Engineer: The target is bacterial ribosome-binding factor A: MPKRAEQIAEVIQRKLNDFFIREIEFPRDSLVTITNVRVTPDLKHAILLLSILPITKTGTVLKIITKRLGQARRFLSQQLTARQCPELKLAVDDFALKNRKIEKLLADIKKPESLN

The starting design is an 81-residue minibinder: SPEEERRVRAAISRVAKKFERLKRSRDPRSIRIIEEILSELRALLSSISPSNPKRRLIRELIEIFEDLLPFEEELVEFLNQ

The predicted pose of the binder on its target:
Amino acid sequence: MPKRAEQIAEVIQRKLNDFFIREIEFPRDSLVTITNVRVTPDLKHAILLLSILPITKTGTVLKIITKRLGQARRFLSQQLTARQCPELKLAVDDFALKNRKIEKLLADIKKPESLN
Amino acid sequence: SPEEERRVRAAISRVAKKFERLKRSRDPRSIRIIEEILSELRALLSSISPSNPKRRLIRELIEIFEDLLPFEEELVEFLNQ
């Protein structure tokens, strides 16, 4: 990702996590975080990667955020000042689940064969 | 074999260190670091016996890291729709 797009992605991630905390009511006992933002080189589009726990609330959370994407983009536009504000899209980040699987596999591969 | 076990442990230790680097990087889906990990794992797989019982686990690990790469490519395509 180009340096300018990376800088904008970091701002988007920080500002929109703030917006989510302050402005969106998520289901009780859910945790919603923007874990990564990917911005196109032309700075016109951004994908927000979302970590949603418990995973069973993913559909509900996506609907809630989708309804508020216009508001989120307007907020972001005010934060970016003289910069172009990208259009926003959502994707689910299952990186935490993949991390757990990776760590388990690494541990299992290290186990001595003779102890099974 | 004892030599294969040592090779497996050494390679997996290097992969674990690279995975920690990946988790700490500014881009935790860095294509560069993921490709370094995949290169190590594929080299390991070709250096051990086809009957080694850990081949399945090593293949599973490769598949997870490969899923990280295609996921980034799919996101780029998604942005261009």

Where do they meet?

Analyst: Binder helices 1 and 3 clasp the target's helical stretch from F95 to I109, and the end of helix 3 reaches target strand residues I47 and L49. All structures and binding outcomes here come from computation, with nothing measured.

Engineer: With binder mutations E5→H, R26→N, L57→V and I64→Y, is the complex more or less stable?

Analyst: About equally stable, as predicted, so the starting design remains the current lead. The pose shifts. Y64 in helix 3 gains target F95 and a hydrogen bond to N99, while H5 bonds to the target's K111 backbone. However, loop residue 26 loses its salt bridge to target E10, and V57 no longer reaches target D108. Gains and losses may cancel.

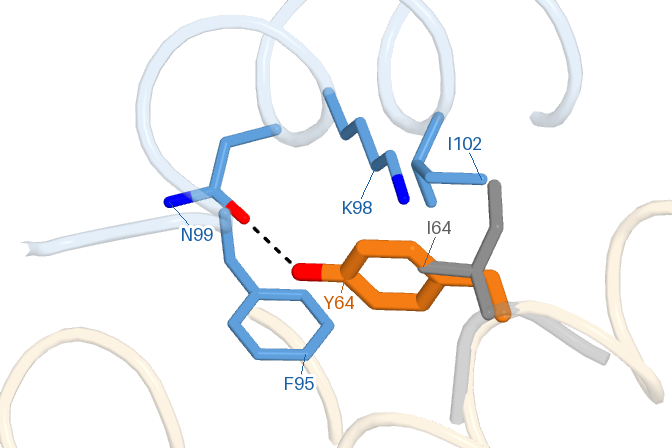
I64→Y by target F95, K98, N99 and I102, with the old side chain gray and overlaid on the new pose, the new one orange and target residues blue. Dashes in these pictures mark polar contacts in a single prediction; the discussion ignores those that don't recur across predictions.

Engineer: What's the effect of R9→Q on binding?

Analyst: Positive, by prediction, and this becomes the current lead. In helix 1, the arginine hydrogen-bonds to the target's K110 backbone. Glutamine bonds to the I109 backbone instead and rests against K110. A shorter, neutral side chain plausibly sits better beside that lysine. Binder F19 and K23 also gain contact with target F95.

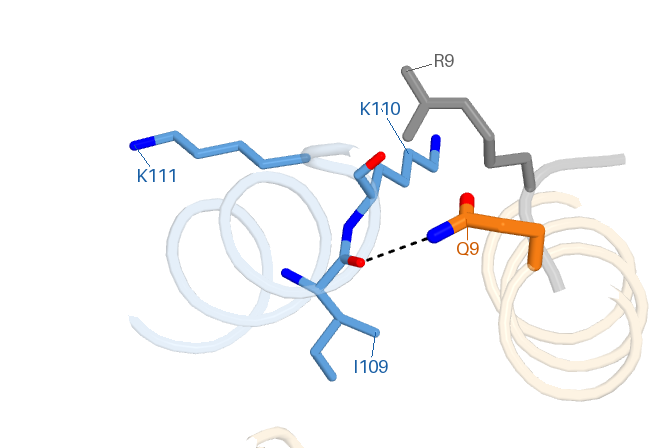
R9→Q with target I109, K110 and K111.

Engineer: Is K54→Q an upgrade?

Analyst: No, a predicted downgrade. Lysine, early in helix 3, hydrogen-bonds to the backbone of both target I109 and K111, while glutamine keeps only I109. The pose shifts and helix 1 leaves target F95, so the lysine may help anchor the binder.

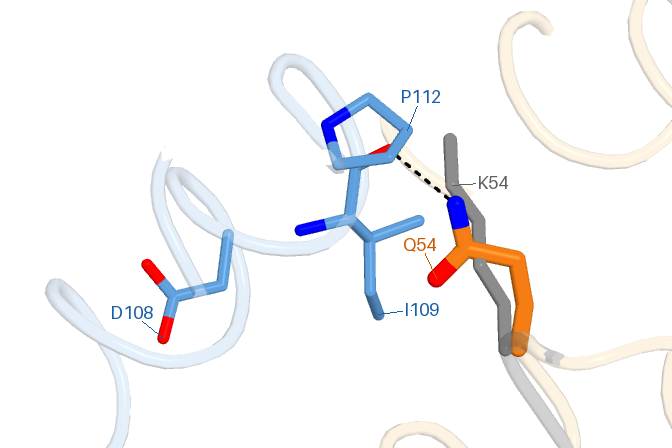
K54→Q with target D108, I109 and P112.

Engineer: Does D67→E improve affinity?

Analyst: No, predicted affinity is steady. In helix 3, aspartate only grazes target D94 and K98. The longer glutamate forms a salt bridge with K98, but such pairs often gain little over contact with water. The current lead keeps D67.

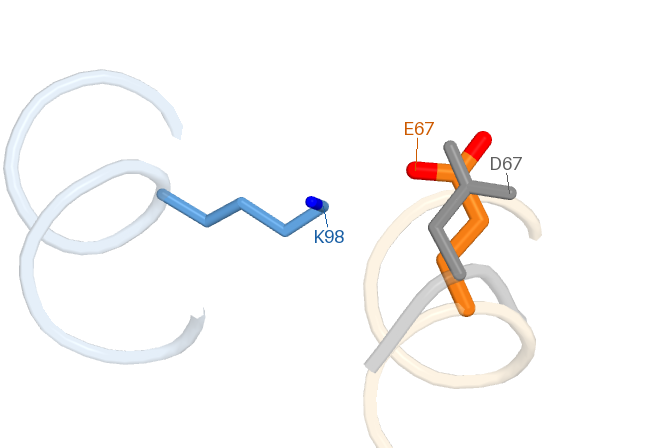
D67→E with target K98.

Engineer: How does V15→A compare with the current lead?

Analyst: It probably matches it in modelled binding, and isn't kept. This helix 1 valine just brushes target L106 and alanine makes no lasting contact, so there seems little to lose.

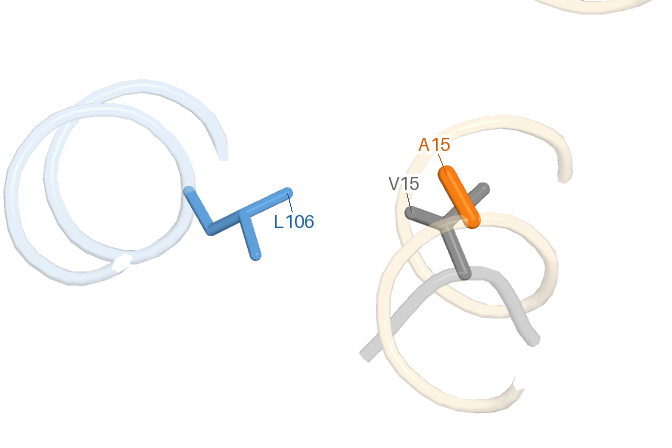
V15→A with target L106.

Engineer: Is the binder improved by A16→S?

Analyst: It appears not; predicted binding is unchanged. Alanine lies at the fringe of target L106 and K110. Serine adds a hydrogen bond to K110, perhaps merely replacing one with water. A16 stays.

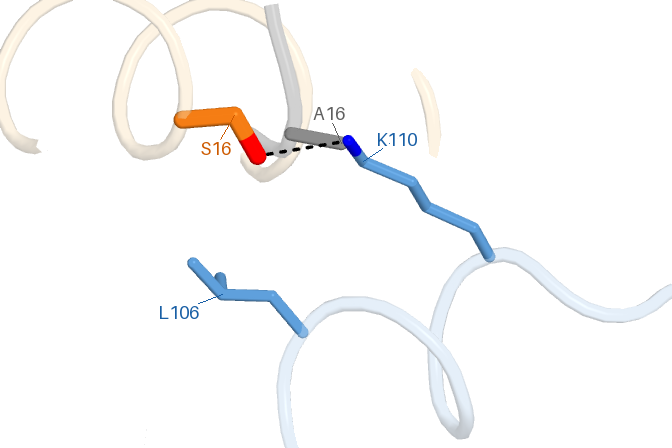
A16→S with target L106 and K110.

Engineer: Would I12→M make the complex more or less stable?

Analyst: About equally stable in the model, so I12 stays. This helix 1 isoleucine lies against target L106, I109 and K110. Methionine keeps the last two, and binder Q9 loses its backbone hydrogen bond. The contacts don't explain why those losses are tolerated.

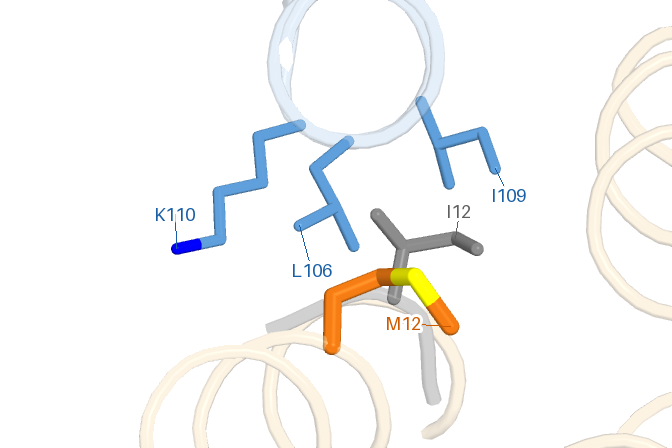
I12→M with target L106, I109 and K110.

Engineer: What's the effect of V15→M, L22→D, I64→F and F65→L together?

Analyst: Negative, as computed. In helix 1, L22 rests on target F95, and aspartate gives up that contact. In helix 3, F64 loses target K98, while L65 still meets I102. M15 remains peripheral, and the pose shifts. Placing a charge where leucine covered a ring is a plausible cost, though no mutation is isolated.

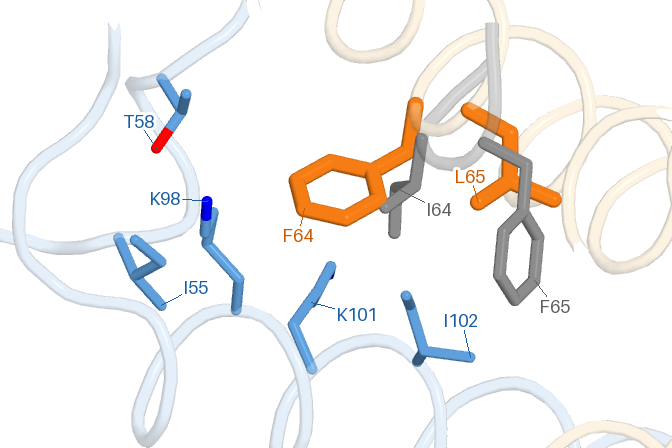
I64→F and F65→L with target I55, T58, K98, K101 and I102.

Engineer: Is E5→K an upgrade?

Analyst: No, the prediction is a downgrade. Glutamate, early in helix 1, only skims target K111 and P112, and lysine has no stable contact. The pose shifts, costing binder Q9 its hydrogen bond and binder F19 and L22 their hold on target F95. Repulsion from the target's nearby lysines could be responsible.

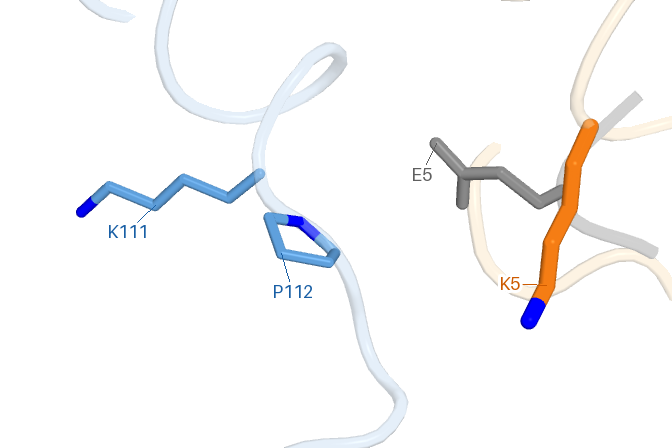
E5→K with target K111 and P112.

Engineer: Do Q9→Y, F19→N, I64→F and F71→V improve affinity?

Analyst: No, modelled affinity drops. F19 in helix 1 spans target F95, N99, I102, E103 and L106, whereas asparagine keeps only F95 and a hydrogen bond to N99. Y9 lacks glutamine's backbone bond, V71 withdraws from target D93 and D94, and F64 trades target K101 for F95. Losing the broad aromatic contact at 19 is one likely contributor.

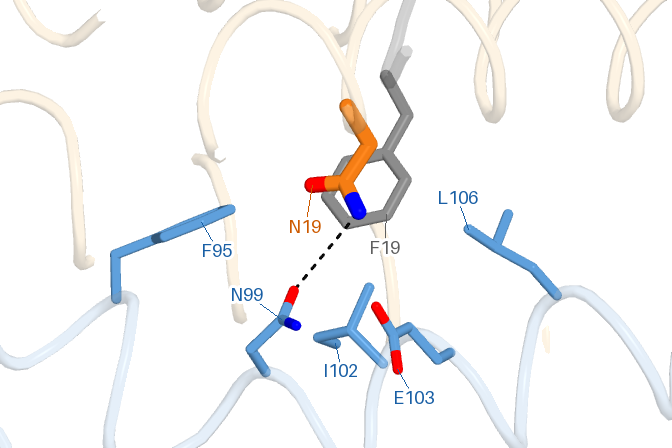
F19→N with target F95, N99, I102, E103 and L106.

Engineer: How does a variant with I12→Q, R26→M, F65→R and F78→Q compare?

Analyst: It probably underperforms the current lead in predicted binding. Q12 gains a bond to the target's L106 backbone, but M26 loses the salt bridge to target D93 and contact with F95. R65 puts a charge against hydrophobic target I102, and Q78, late in helix 3, gives up packing against target I47. Replacing three hydrophobic side chains with polar ones may outweigh the new hydrogen bonds.

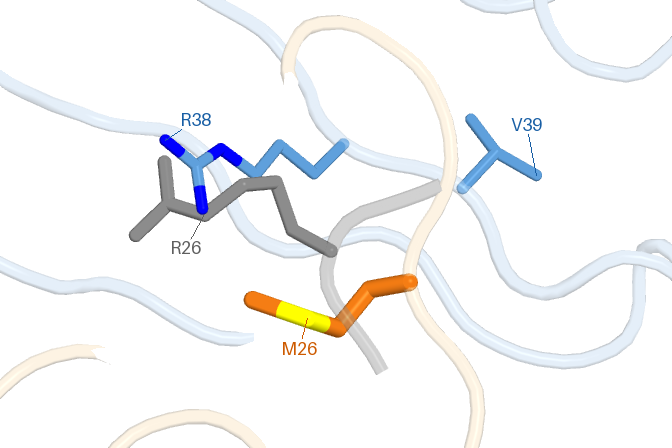
R26→M with target R38 and V39.

Engineer: Is the binder improved by V15→I, R26→H, I58→L and D67→N?

Analyst: It appears not; computed binding worsens. L58 in helix 3 settles against target I109, while I15 and N67 stay marginal. H26 loses arginine's contacts with target R38, D93 and F95. The pose shifts and helix 1 also lets go of F95, suggesting the loop helps seat it.

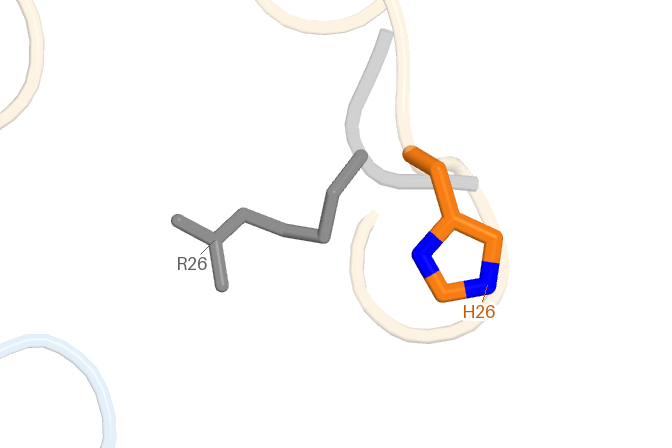
R26→H, with no target residue close enough to draw.

Engineer: With L61→Y, is the complex more or less stable?

Analyst: Less stable, the model predicts. Leucine in helix 3 nestles among target I102, L105, L106 and I109. Tyrosine loses L105, as does binder L57. A large ring with a polar tip seems a poor fit for this aliphatic patch.

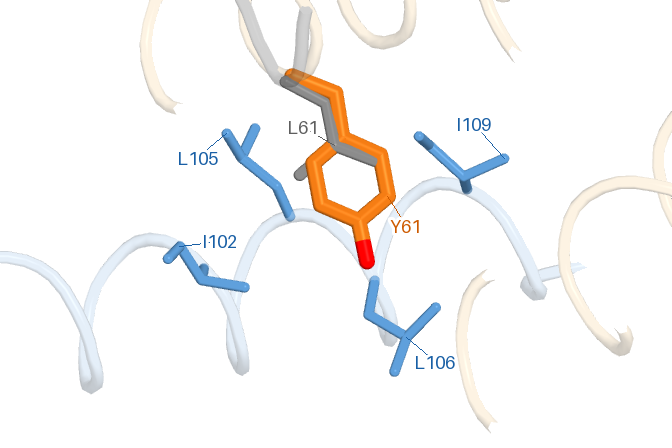
L61→Y with target I102, L105, L106 and I109.

Engineer: What does E72→F do to binding?

Analyst: Positive, and strongly so in the prediction, making this the current lead. The helix 3 glutamate forms a salt bridge with target R38. Phenylalanine instead packs against target F95, and binder F71 gains target L49. Covering that aromatic ring is apparently worth much more than the charge pair.

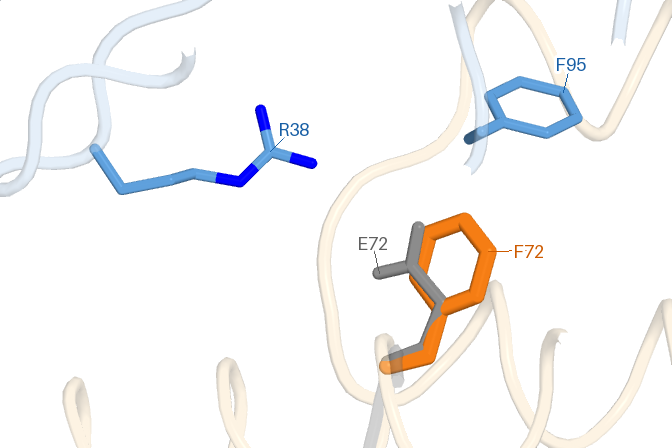
E72→F with target R38 and F95.

Engineer: Are R26→K, I64→V, D67→E and F72→S an upgrade?

Analyst: No, a large predicted downgrade. S72 loses target F95, as does binder F19, and K26 loses target R38. V64 keeps isoleucine's partners, and E67 pairs with target K98. Removing the ring at 72 is the main suspect, given its effect when introduced alone.

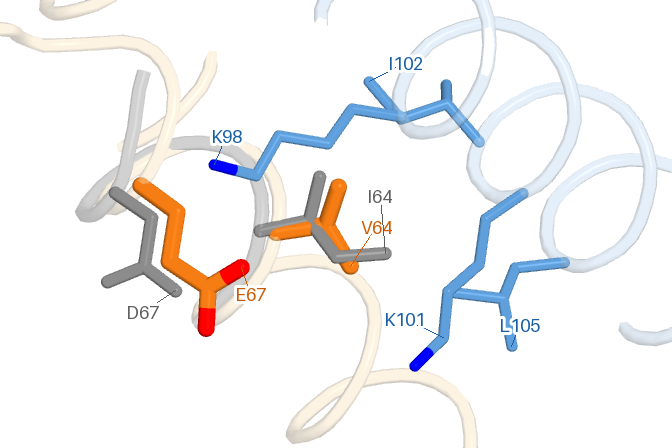
I64→V and D67→E with target K98, K101, I102 and L105.

Engineer: Do R7→L, D67→E, F72→S and L79→M improve affinity?

Analyst: No, predicted affinity drops sharply. Position 7 in helix 1 is off the interface either way. M79, late in helix 3, loses leucine's contact with target R38. Again E67 pairs with target K98 and S72 abandons F95. Since D67→E was neutral alone, the repeated fall points toward position 72.

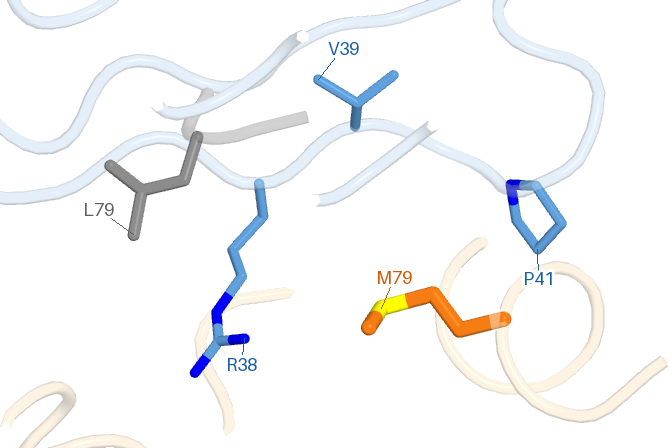
L79→M with target R38, V39 and P41.

Engineer: How do E3→P, I64→V, L68→V and L79→M compare with the current lead?

Analyst: This variant probably outperforms it in modelled binding, and takes its place. Position 3 makes no lasting contact before or after. V64 retains target K98, K101 and I102, while V68 keeps F95 and K98 but releases D94. Here M79 extends from target R38 to V39 and T40, and binder R26 moves to target E6 and A9. Smaller helix 3 side chains may let the binder settle differently, but the credit belongs to the set.

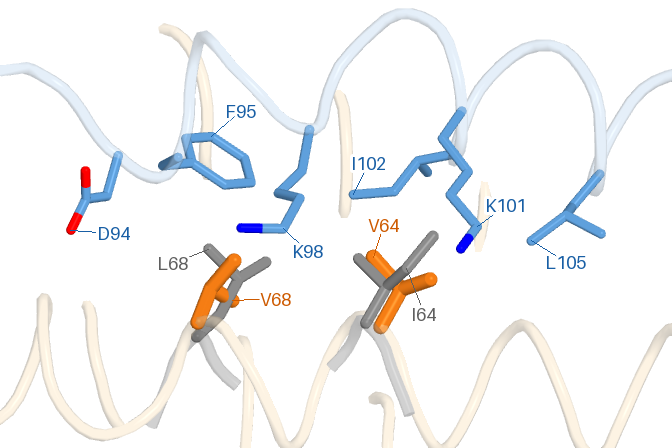
I64→V and L68→V with target D94, F95, K98, K101, I102 and L105.

Engineer: Is the binder improved by K23→H, R26→H, L57→W and L61→I?

Analyst: It appears not; predicted binding worsens. H23 bonds to target N99 but loses F95 and the salt bridge to E103. H26 keeps a bond to target N36 while dropping arginine's contacts with E6, A9, E10, Q13 and V37. W57 adds target L105, and I61 trades I102 for I109. The lost reach and charge at 23 and 26 may explain it.

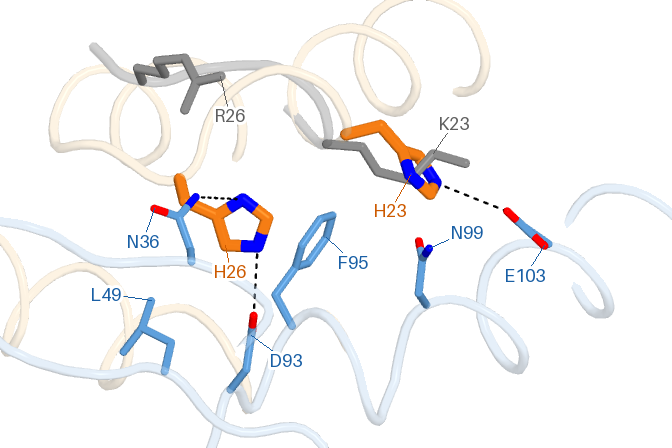
R26→H and K23→H with target N36, L49, D93, F95, N99 and E103.

Engineer: Which design is best overall?

Analyst: The one carrying E3→P, R9→Q, I64→V, L68→V, E72→F and L79→M, predicted to bind far better than the start: SPPEERRVQAAISRVAKKFERLKRSRDPRSIRIIEEILSELRALLSSISPSNPKRRLIRELIEVFEDVLPFFEELVEFMNQ

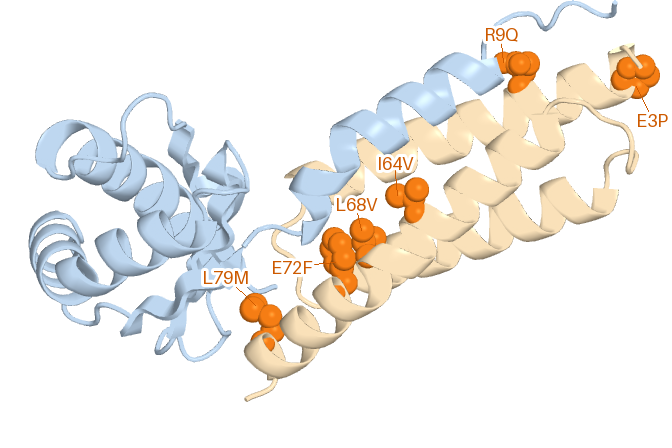
The final complex, with the target pale blue, the binder pale orange and side chains that differ from the start as orange spheres.

Engineer: What does this target want from a binder?

Analyst: The predictions favor hydrophobic cover for target F95, above all from binder F72, alongside F19, L22 and V68. They favor leucine over tyrosine at 61, with I12, L57, V64 and F65 completing the contact along target I102 to I109. Binder F71, L75, F78 and M79 supply nonpolar side chains against the target's strands, though their individual worth is untested.

Favored polar anchors are Q9 and K54, which bond to the target backbone around I109. K23 and R26 also look worth keeping, on evidence from combined mutations only. Extra polar contacts from 16 or 67 bring no predicted gain. The predictions argue against lysine at 5, glutamine at 54 and, most strongly, a polar side chain in place of the ring at 72.